# A nanobody against a Chloroflexota cytochrome c, substitution by substitution

The nanobody covered a largely helical surface of a Chloroflexota cytochrome c. A cluster of histidines lay at the centre, with a methionine-rich patch and acidic residues to one side, and an exposed tryptophan among charged residues to the other. All structures were computed, as was every verdict on whether binding rose, fell or held; nothing was measured.

Target sequence: MLLLACTRGGSTAASAPSEVERGGQLYVANCQTCHGGPTGGGMMDIPPPHNSNGHTWHHSDCQIVEIVLDGPGQMGEMMRRMMGAPGGAPQMPAFRGQLAEADVRAVLAFIRTWWTPEQQEWQARVTRQAC

Starting nanobody: EVQLVESGGGLVQAGGSLRLSCAASGFTFSLYEMTWYRQAPGKEREWVAAISDDGMIAYADSVKGRFTISRDNSKNTVYLQMNSLKPEDTAVYYCNVYIEVGRFFDFDYWGQGTQVTVSS

Residues are numbered sequentially along each chain, without an antibody numbering scheme. At the start, the binder's CDR3 loop spanned target His55, Glu66 and the patch around Met79 and Met83. CDR1 and CDR2 met target Trp122, while framework residues hydrogen-bonded to target Asn53. Each round altered the template, meaning the best design up to that point.

## Round 1: Y98H + F105Y

Y98H + F105Y was predicted to diminish binding. In CDR3, Tyr98 had rested against target His55 and His59, and Phe105 against target Gly76, Met79, Arg80 and Met83. Both replacements kept a ring but added polarity, a possible cost beside methionines. The variant could not be placed reliably, however, so its contacts were unknown.

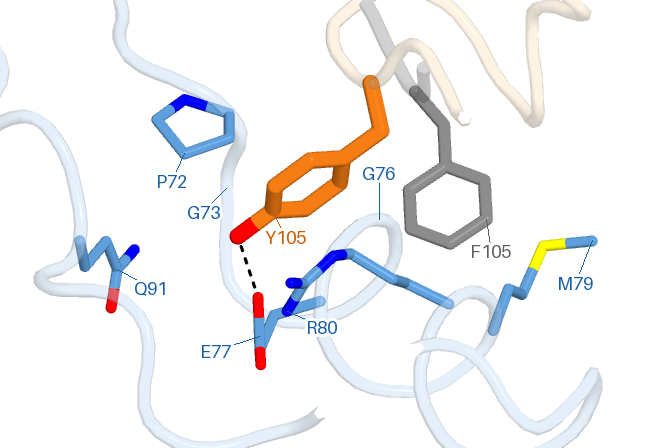
F105Y beside target Gly76, Met79 and Arg80, with the old side chain gray, the new one orange and target residues blue. Each close-up shows one of several predicted models, with close polar atoms joined by dashes; only those that persist from model to model count as bonds in the text.

## Round 2: A58S + E100D + F105I

With A58S + E100D + F105I, predicted binding was much weaker. Binder Ala58 had touched target Glu118, and binder Glu100 had hydrogen-bonded to target Gln63. The shorter aspartate may have fallen short of that partner, and isoleucine lacked the flat face of Phe105, but no dependable pose emerged to confirm either idea.

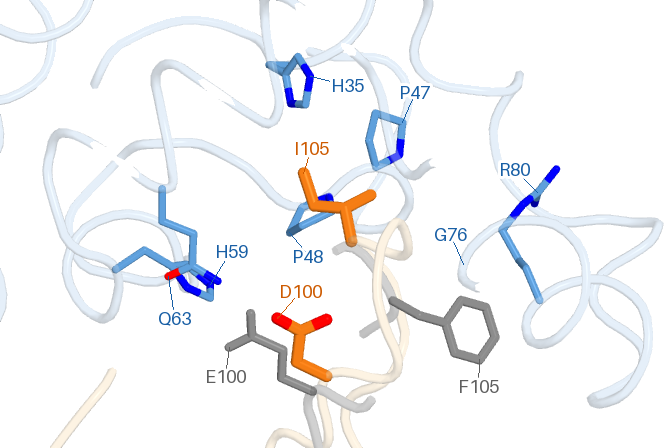
F105I and E100D near target Gln63, Gly76 and Arg80, with the variant laid onto the earlier design's pose.

## Round 3: I51Y + F105V

I51Y + F105V was far inferior by the score, and its placement was uncertain. Ile51 in CDR2 had only grazed target Trp122. Valine plausibly covered too little of the methionine patch, though the bulky tyrosine could also have disturbed CDR2.

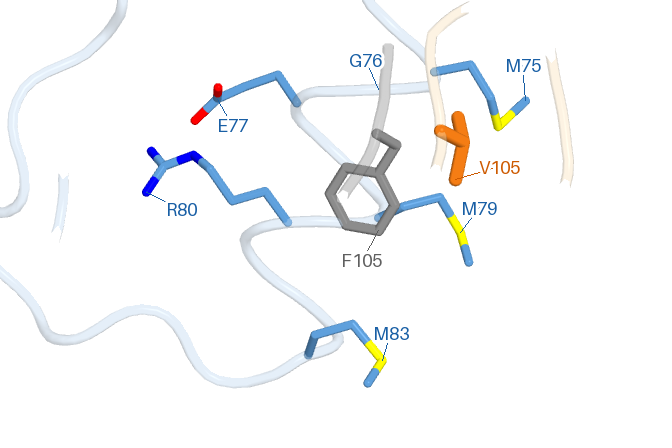
F105V beside target Met79, Arg80 and Met83.

## Round 4: Y98W + D108Q

Y98W + D108Q was predicted to boost binding and became the template. Binder Trp98 lay against target His55 and His58, where tyrosine had met His55 and His59. Binder Gln108 gave up the aspartate's hydrogen bond to target His55 and merely brushed target residues 43 to 45. Elsewhere, framework Glu44 gained a hydrogen bond to the backbone of target Gly41, and binder Phe107 left target Met79. The broad indole may have suited the histidine rings, but its effect was not isolated.

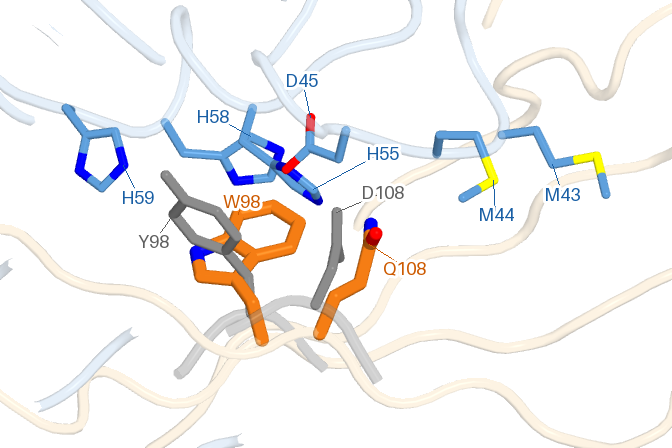
Y98W and D108Q near target Met43, Asp45, His55, His58 and His59.

## Round 5: A58I + F105W + F107L

The modelled interface deteriorated with A58I + F105W + F107L. Binder Ile58 added packing on target Trp57 and Trp122, but Trp105 traded target Met79, Arg80 and Met83 for Gly76, and Leu107 lost target Met83. The framework's hydrogen bonds to target Asn53 also disappeared. These losses apparently outweighed the gain in CDR2.

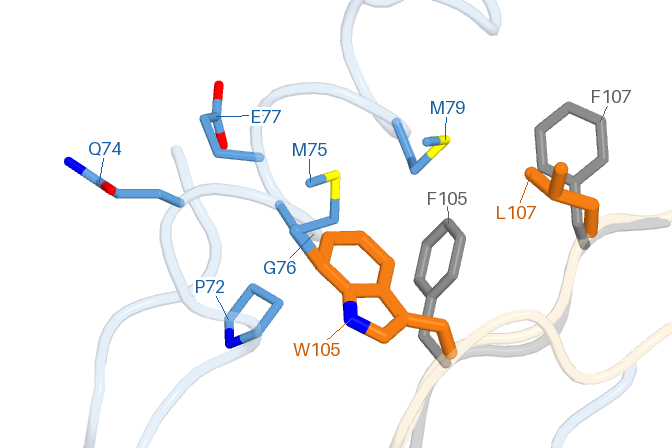
F105W and F107L near target Gly76 and Met79, with the old binder laid onto the new pose.

## Round 6: E33Y + D54F

E33Y + D54F was predicted to be severely damaging. Glu33 in CDR1 had hydrogen-bonded to target His58 and Trp122, and Asp54 in CDR2 had formed a salt bridge with target Arg125. Aromatic rings replaced both carboxylates, probably forfeiting these polar pairings, and no credible complex was found.

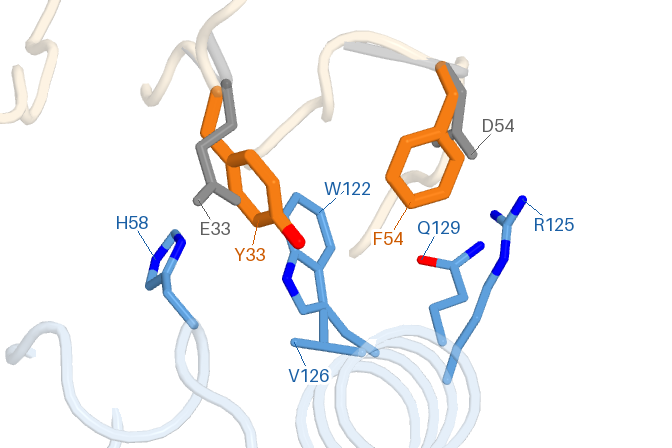
E33Y and D54F near target His58, Trp122 and Arg125, with the variant laid onto the earlier design's pose.

## Round 7: S52T + R103H

Predicted binding was far weaker for S52T + R103H, whose pose remained unresolved. Binder Ser52 had sat against target Trp122, where an extra methyl group might crowd. Arg103 in CDR3 had paired with target Glu66, a role that the shorter, mostly neutral histidine would fill poorly.

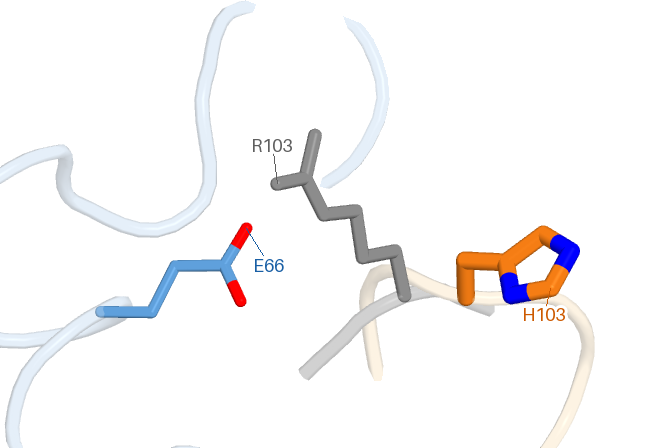
R103H beside target Glu66, with the variant laid onto the earlier design's pose.

## Round 8: I51N + R103S

I51N + R103S was predicted to diminish binding sharply. Serine could not reproduce the salt bridge to target Glu66, while asparagine made the barely contacting binder position 51 polar. Without a trustworthy model, the two effects could not be separated.

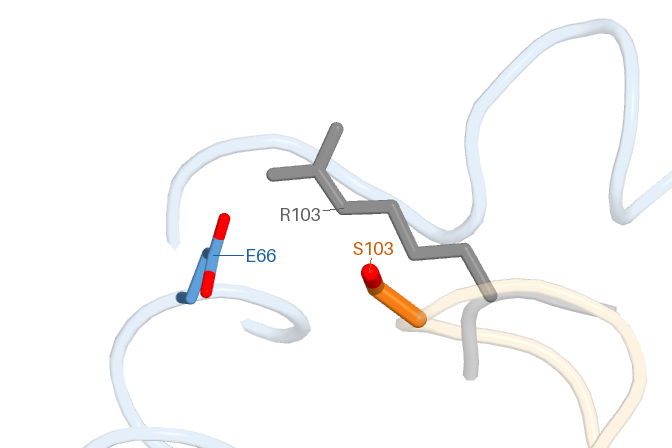
R103S beside target Glu66.

## Round 9: E33L + F104Y + Q108D

E33L + F104Y + Q108D was inferior by the score. Binder Leu33 still packed on target His58 and Trp122 but could not hydrogen-bond to them. In CDR3, Tyr104 moved from the phenylalanine's site at target Gln63, Glu66 and Ile67 to Pro72 and Gly76. Binder Asp108 recovered its hydrogen bond to target His55, while the framework's bond to target Gly41 vanished. The changes at 33 and 104 seemed the likelier costs.

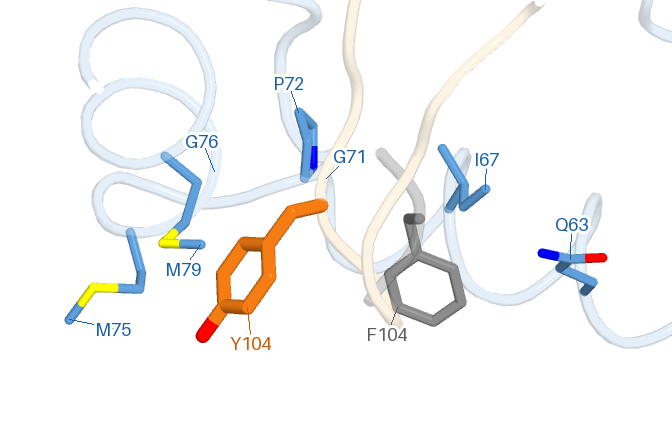
F104Y among target Gln63, Ile67, Pro72 and Gly76.

## Round 10: D54F + F104L

For D54F + F104L, the modelled interface deteriorated greatly, leaving no reliable pose. The binder again lost the charge that paired with target Arg125, and leucine replaced the ring lying on target Gln63, Glu66 and Ile67. D54F was shared with round 6, which cast suspicion on it without isolating it.

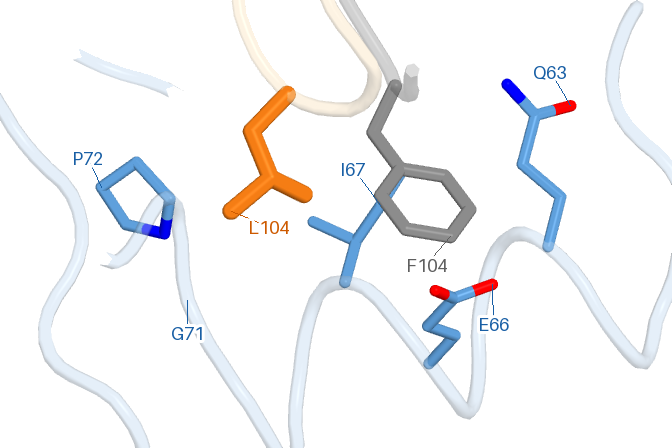
F104L near target Gln63, Glu66 and Ile67.

## Round 11: E33Y + V101L

E33Y + V101L was predicted to be highly damaging and could not be positioned with confidence. Tyrosine again displaced the glutamate bonded to target His58 and Trp122, perhaps overfilling that site. The longer leucine may also have altered how CDR3 met target Met79, which Val101 had touched.

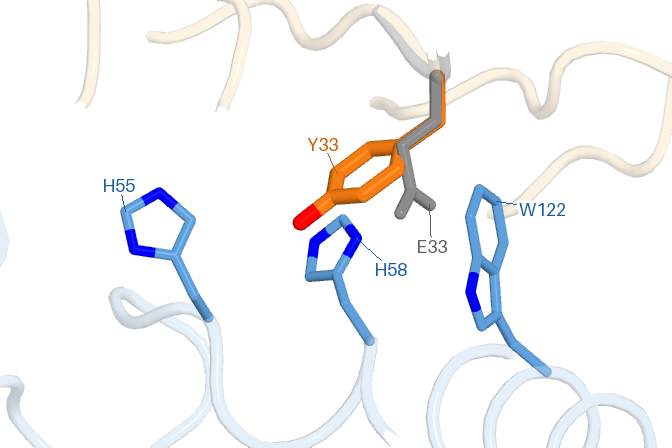
E33Y near target His55, His58 and Trp122, with the variant laid onto the earlier design's pose.

## Round 12: I57V + W98A

After I57V + W98A, predicted binding was much weaker. Binder residue 57 skimmed target Trp122 both before and after. Ala98, however, scarcely reached target His55, whereas tryptophan had covered His55 and His58. Loss of the ring was the probable cause, and a new hydrogen bond from binder Tyr37 to the backbone of target Gly54 did not compensate.

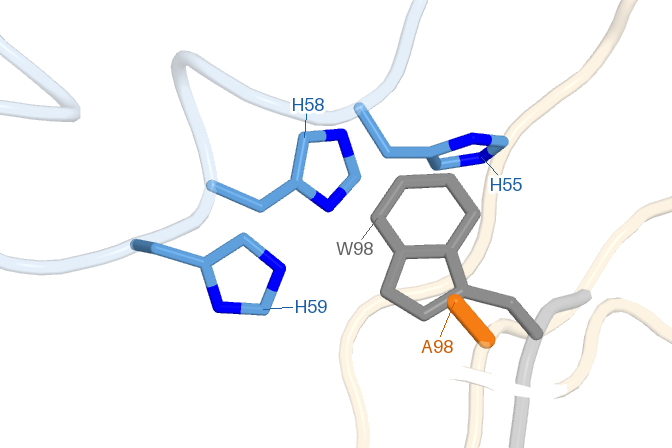
W98A beside target His55, His58 and His59.

## Round 13: E33F + A50R

E33F + A50R proved far inferior by the score. Phenylalanine removed the hydrogen-bonding group at binder position 33, and a long, charged arginine replaced the small CDR2 alanine against target Trp122. Crowding around that tryptophan was plausible, although no convincing pose was available to show it.

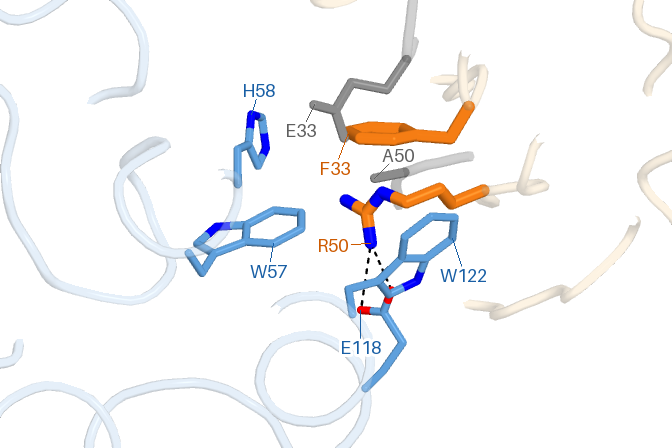
E33F and A50R near target Trp57, His58, Glu118 and Trp122.

## Round 14: Y59R + G102M + Q108D

With Y59R + G102M + Q108D, the modelled interface improved, and all three were carried forward. In CDR2, Tyr59 had hardly touched the target, but Arg59 formed a salt bridge and a backbone hydrogen bond with target Glu118. In CDR3, Gly102 had made no lasting contact, whereas Met102 packed on target Gly76 and Met79. Binder Asp108 regained target His55, and the framework's bond to target Gly41 was lost. Each new side chain complemented its surroundings, so the credit could not be divided.

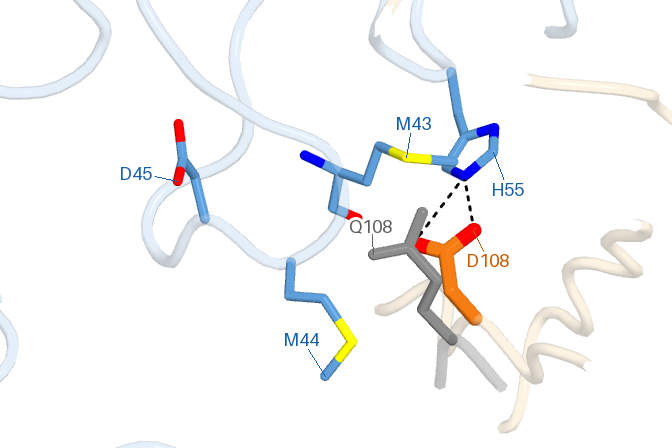
Q108D near target Met43, Met44, Asp45 and His55.

## Round 15: S52A + W98S + R103I

S52A + W98S + R103I was predicted to diminish binding greatly. Binder Ala52 preserved the packing on target Trp122. Ser98, though, largely withdrew from the target's histidines, and Ile103 lost the salt bridge to target Glu66 without finding another partner. Binder Glu100 also released target Gln63. The weakened CDR3 contacts probably outweighed scattered gains elsewhere.

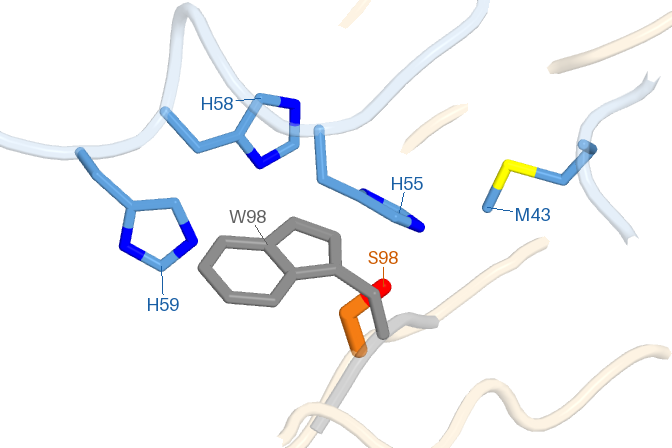
W98S near target Met43, His55, His58 and His59.

## Round 16: W98F + F104L

W98F + F104L was predicted to be advantageous and became the template. Binder Phe98 kept target His55 and His58 but relinquished His59. Leu104 left the phenylalanine's contacts with target Gly71 and Pro72 and settled among target His59, Gln63, Ile64 and Ile67. Neighbouring binder residues 101, 102 and 103 gained packing on target Met79, Met75 and Ile67, respectively, suggesting that smaller side chains let the loop sit more snugly. F104L had also appeared in round 10, so that loss may have reflected D54F or the different template.

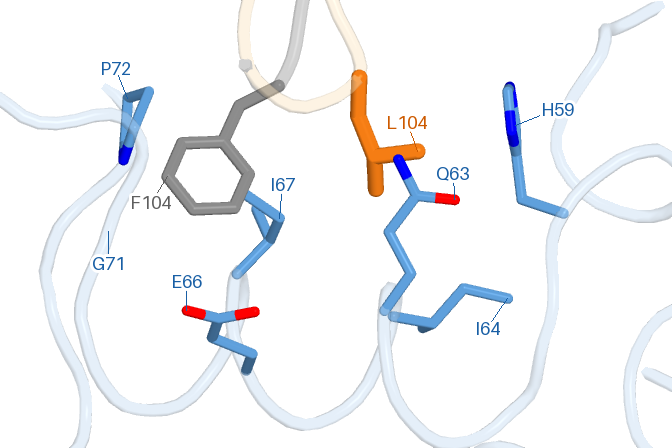
F104L among target His59, Gln63, Ile64, Ile67 and Pro72.

## Round 17: F98A + V101L + F107P

Predicted binding became far weaker with F98A + V101L + F107P. Binder Ala98 retained only a glancing contact with target His55, while Leu101 and Pro107 both lost target Met83. Binder Arg103 also lost its hydrogen bond to the backbone of target Gly71. CDR3 thus appeared to loosen on both the histidines and the methionine patch.

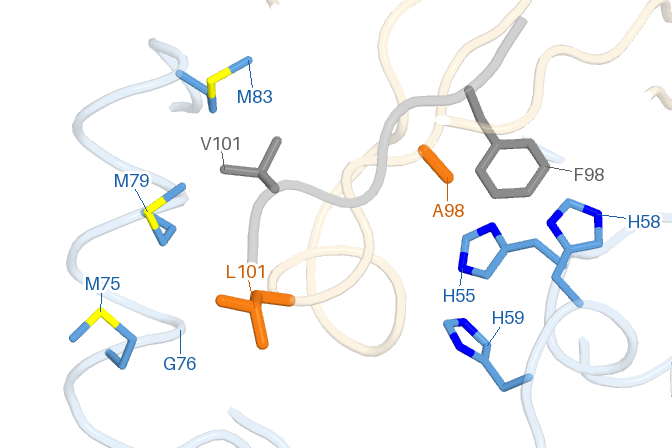
F98A and V101L near target His55, His58, Met79 and Met83.

## The final design

The round 16 design was the best overall, with a confidently modelled interface and far stronger predicted binding than the start. It carried Y59R + Y98F + G102M + F104L, with Asp108 restored.

Final nanobody: EVQLVESGGGLVQAGGSLRLSCAASGFTFSLYEMTWYRQAPGKEREWVAAISDDGMIARADSVKGRFTISRDNSKNTVYLQMNSLKPEDTAVYYCNVFIEVMRLFDFDYWGQGTQVTVSS

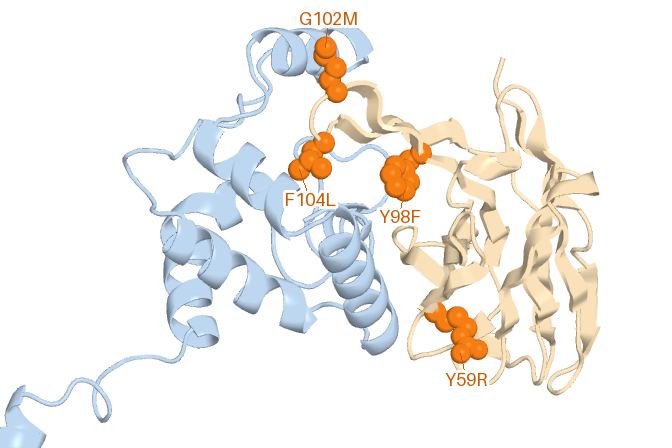
The whole final complex, with the target pale blue, the binder pale orange and side chains differing from the start as orange spheres.

## What the target wanted from a binder

The predictions favored a CDR3 with a large hydrophobic ring at position 98 against target His55 and His58. Around it, binder Val101, Met102, Phe105 and Phe107 covered the methionine patch, and Leu104 fitted beside target Ile64 and Ile67. Small side chains against target Trp122, at binder positions 50 and 52, and framework hydrogen bonds to target Asn53 completed the fit.

The favored polar groups each had a partner. Binder Glu33, Glu100 and Asp108 hydrogen-bonded to target His58, Gln63 and His55, respectively, while binder Asp54, Arg59 and Arg103 formed salt bridges with target Arg125, Glu118 and Glu66.

The predictions argued against alanine or serine at binder position 98, against replacing Phe105 or Phe107, and against removing the charges at 33, 54 and 103. Because every substitution came with others, these preferences were inferences from recurring patterns.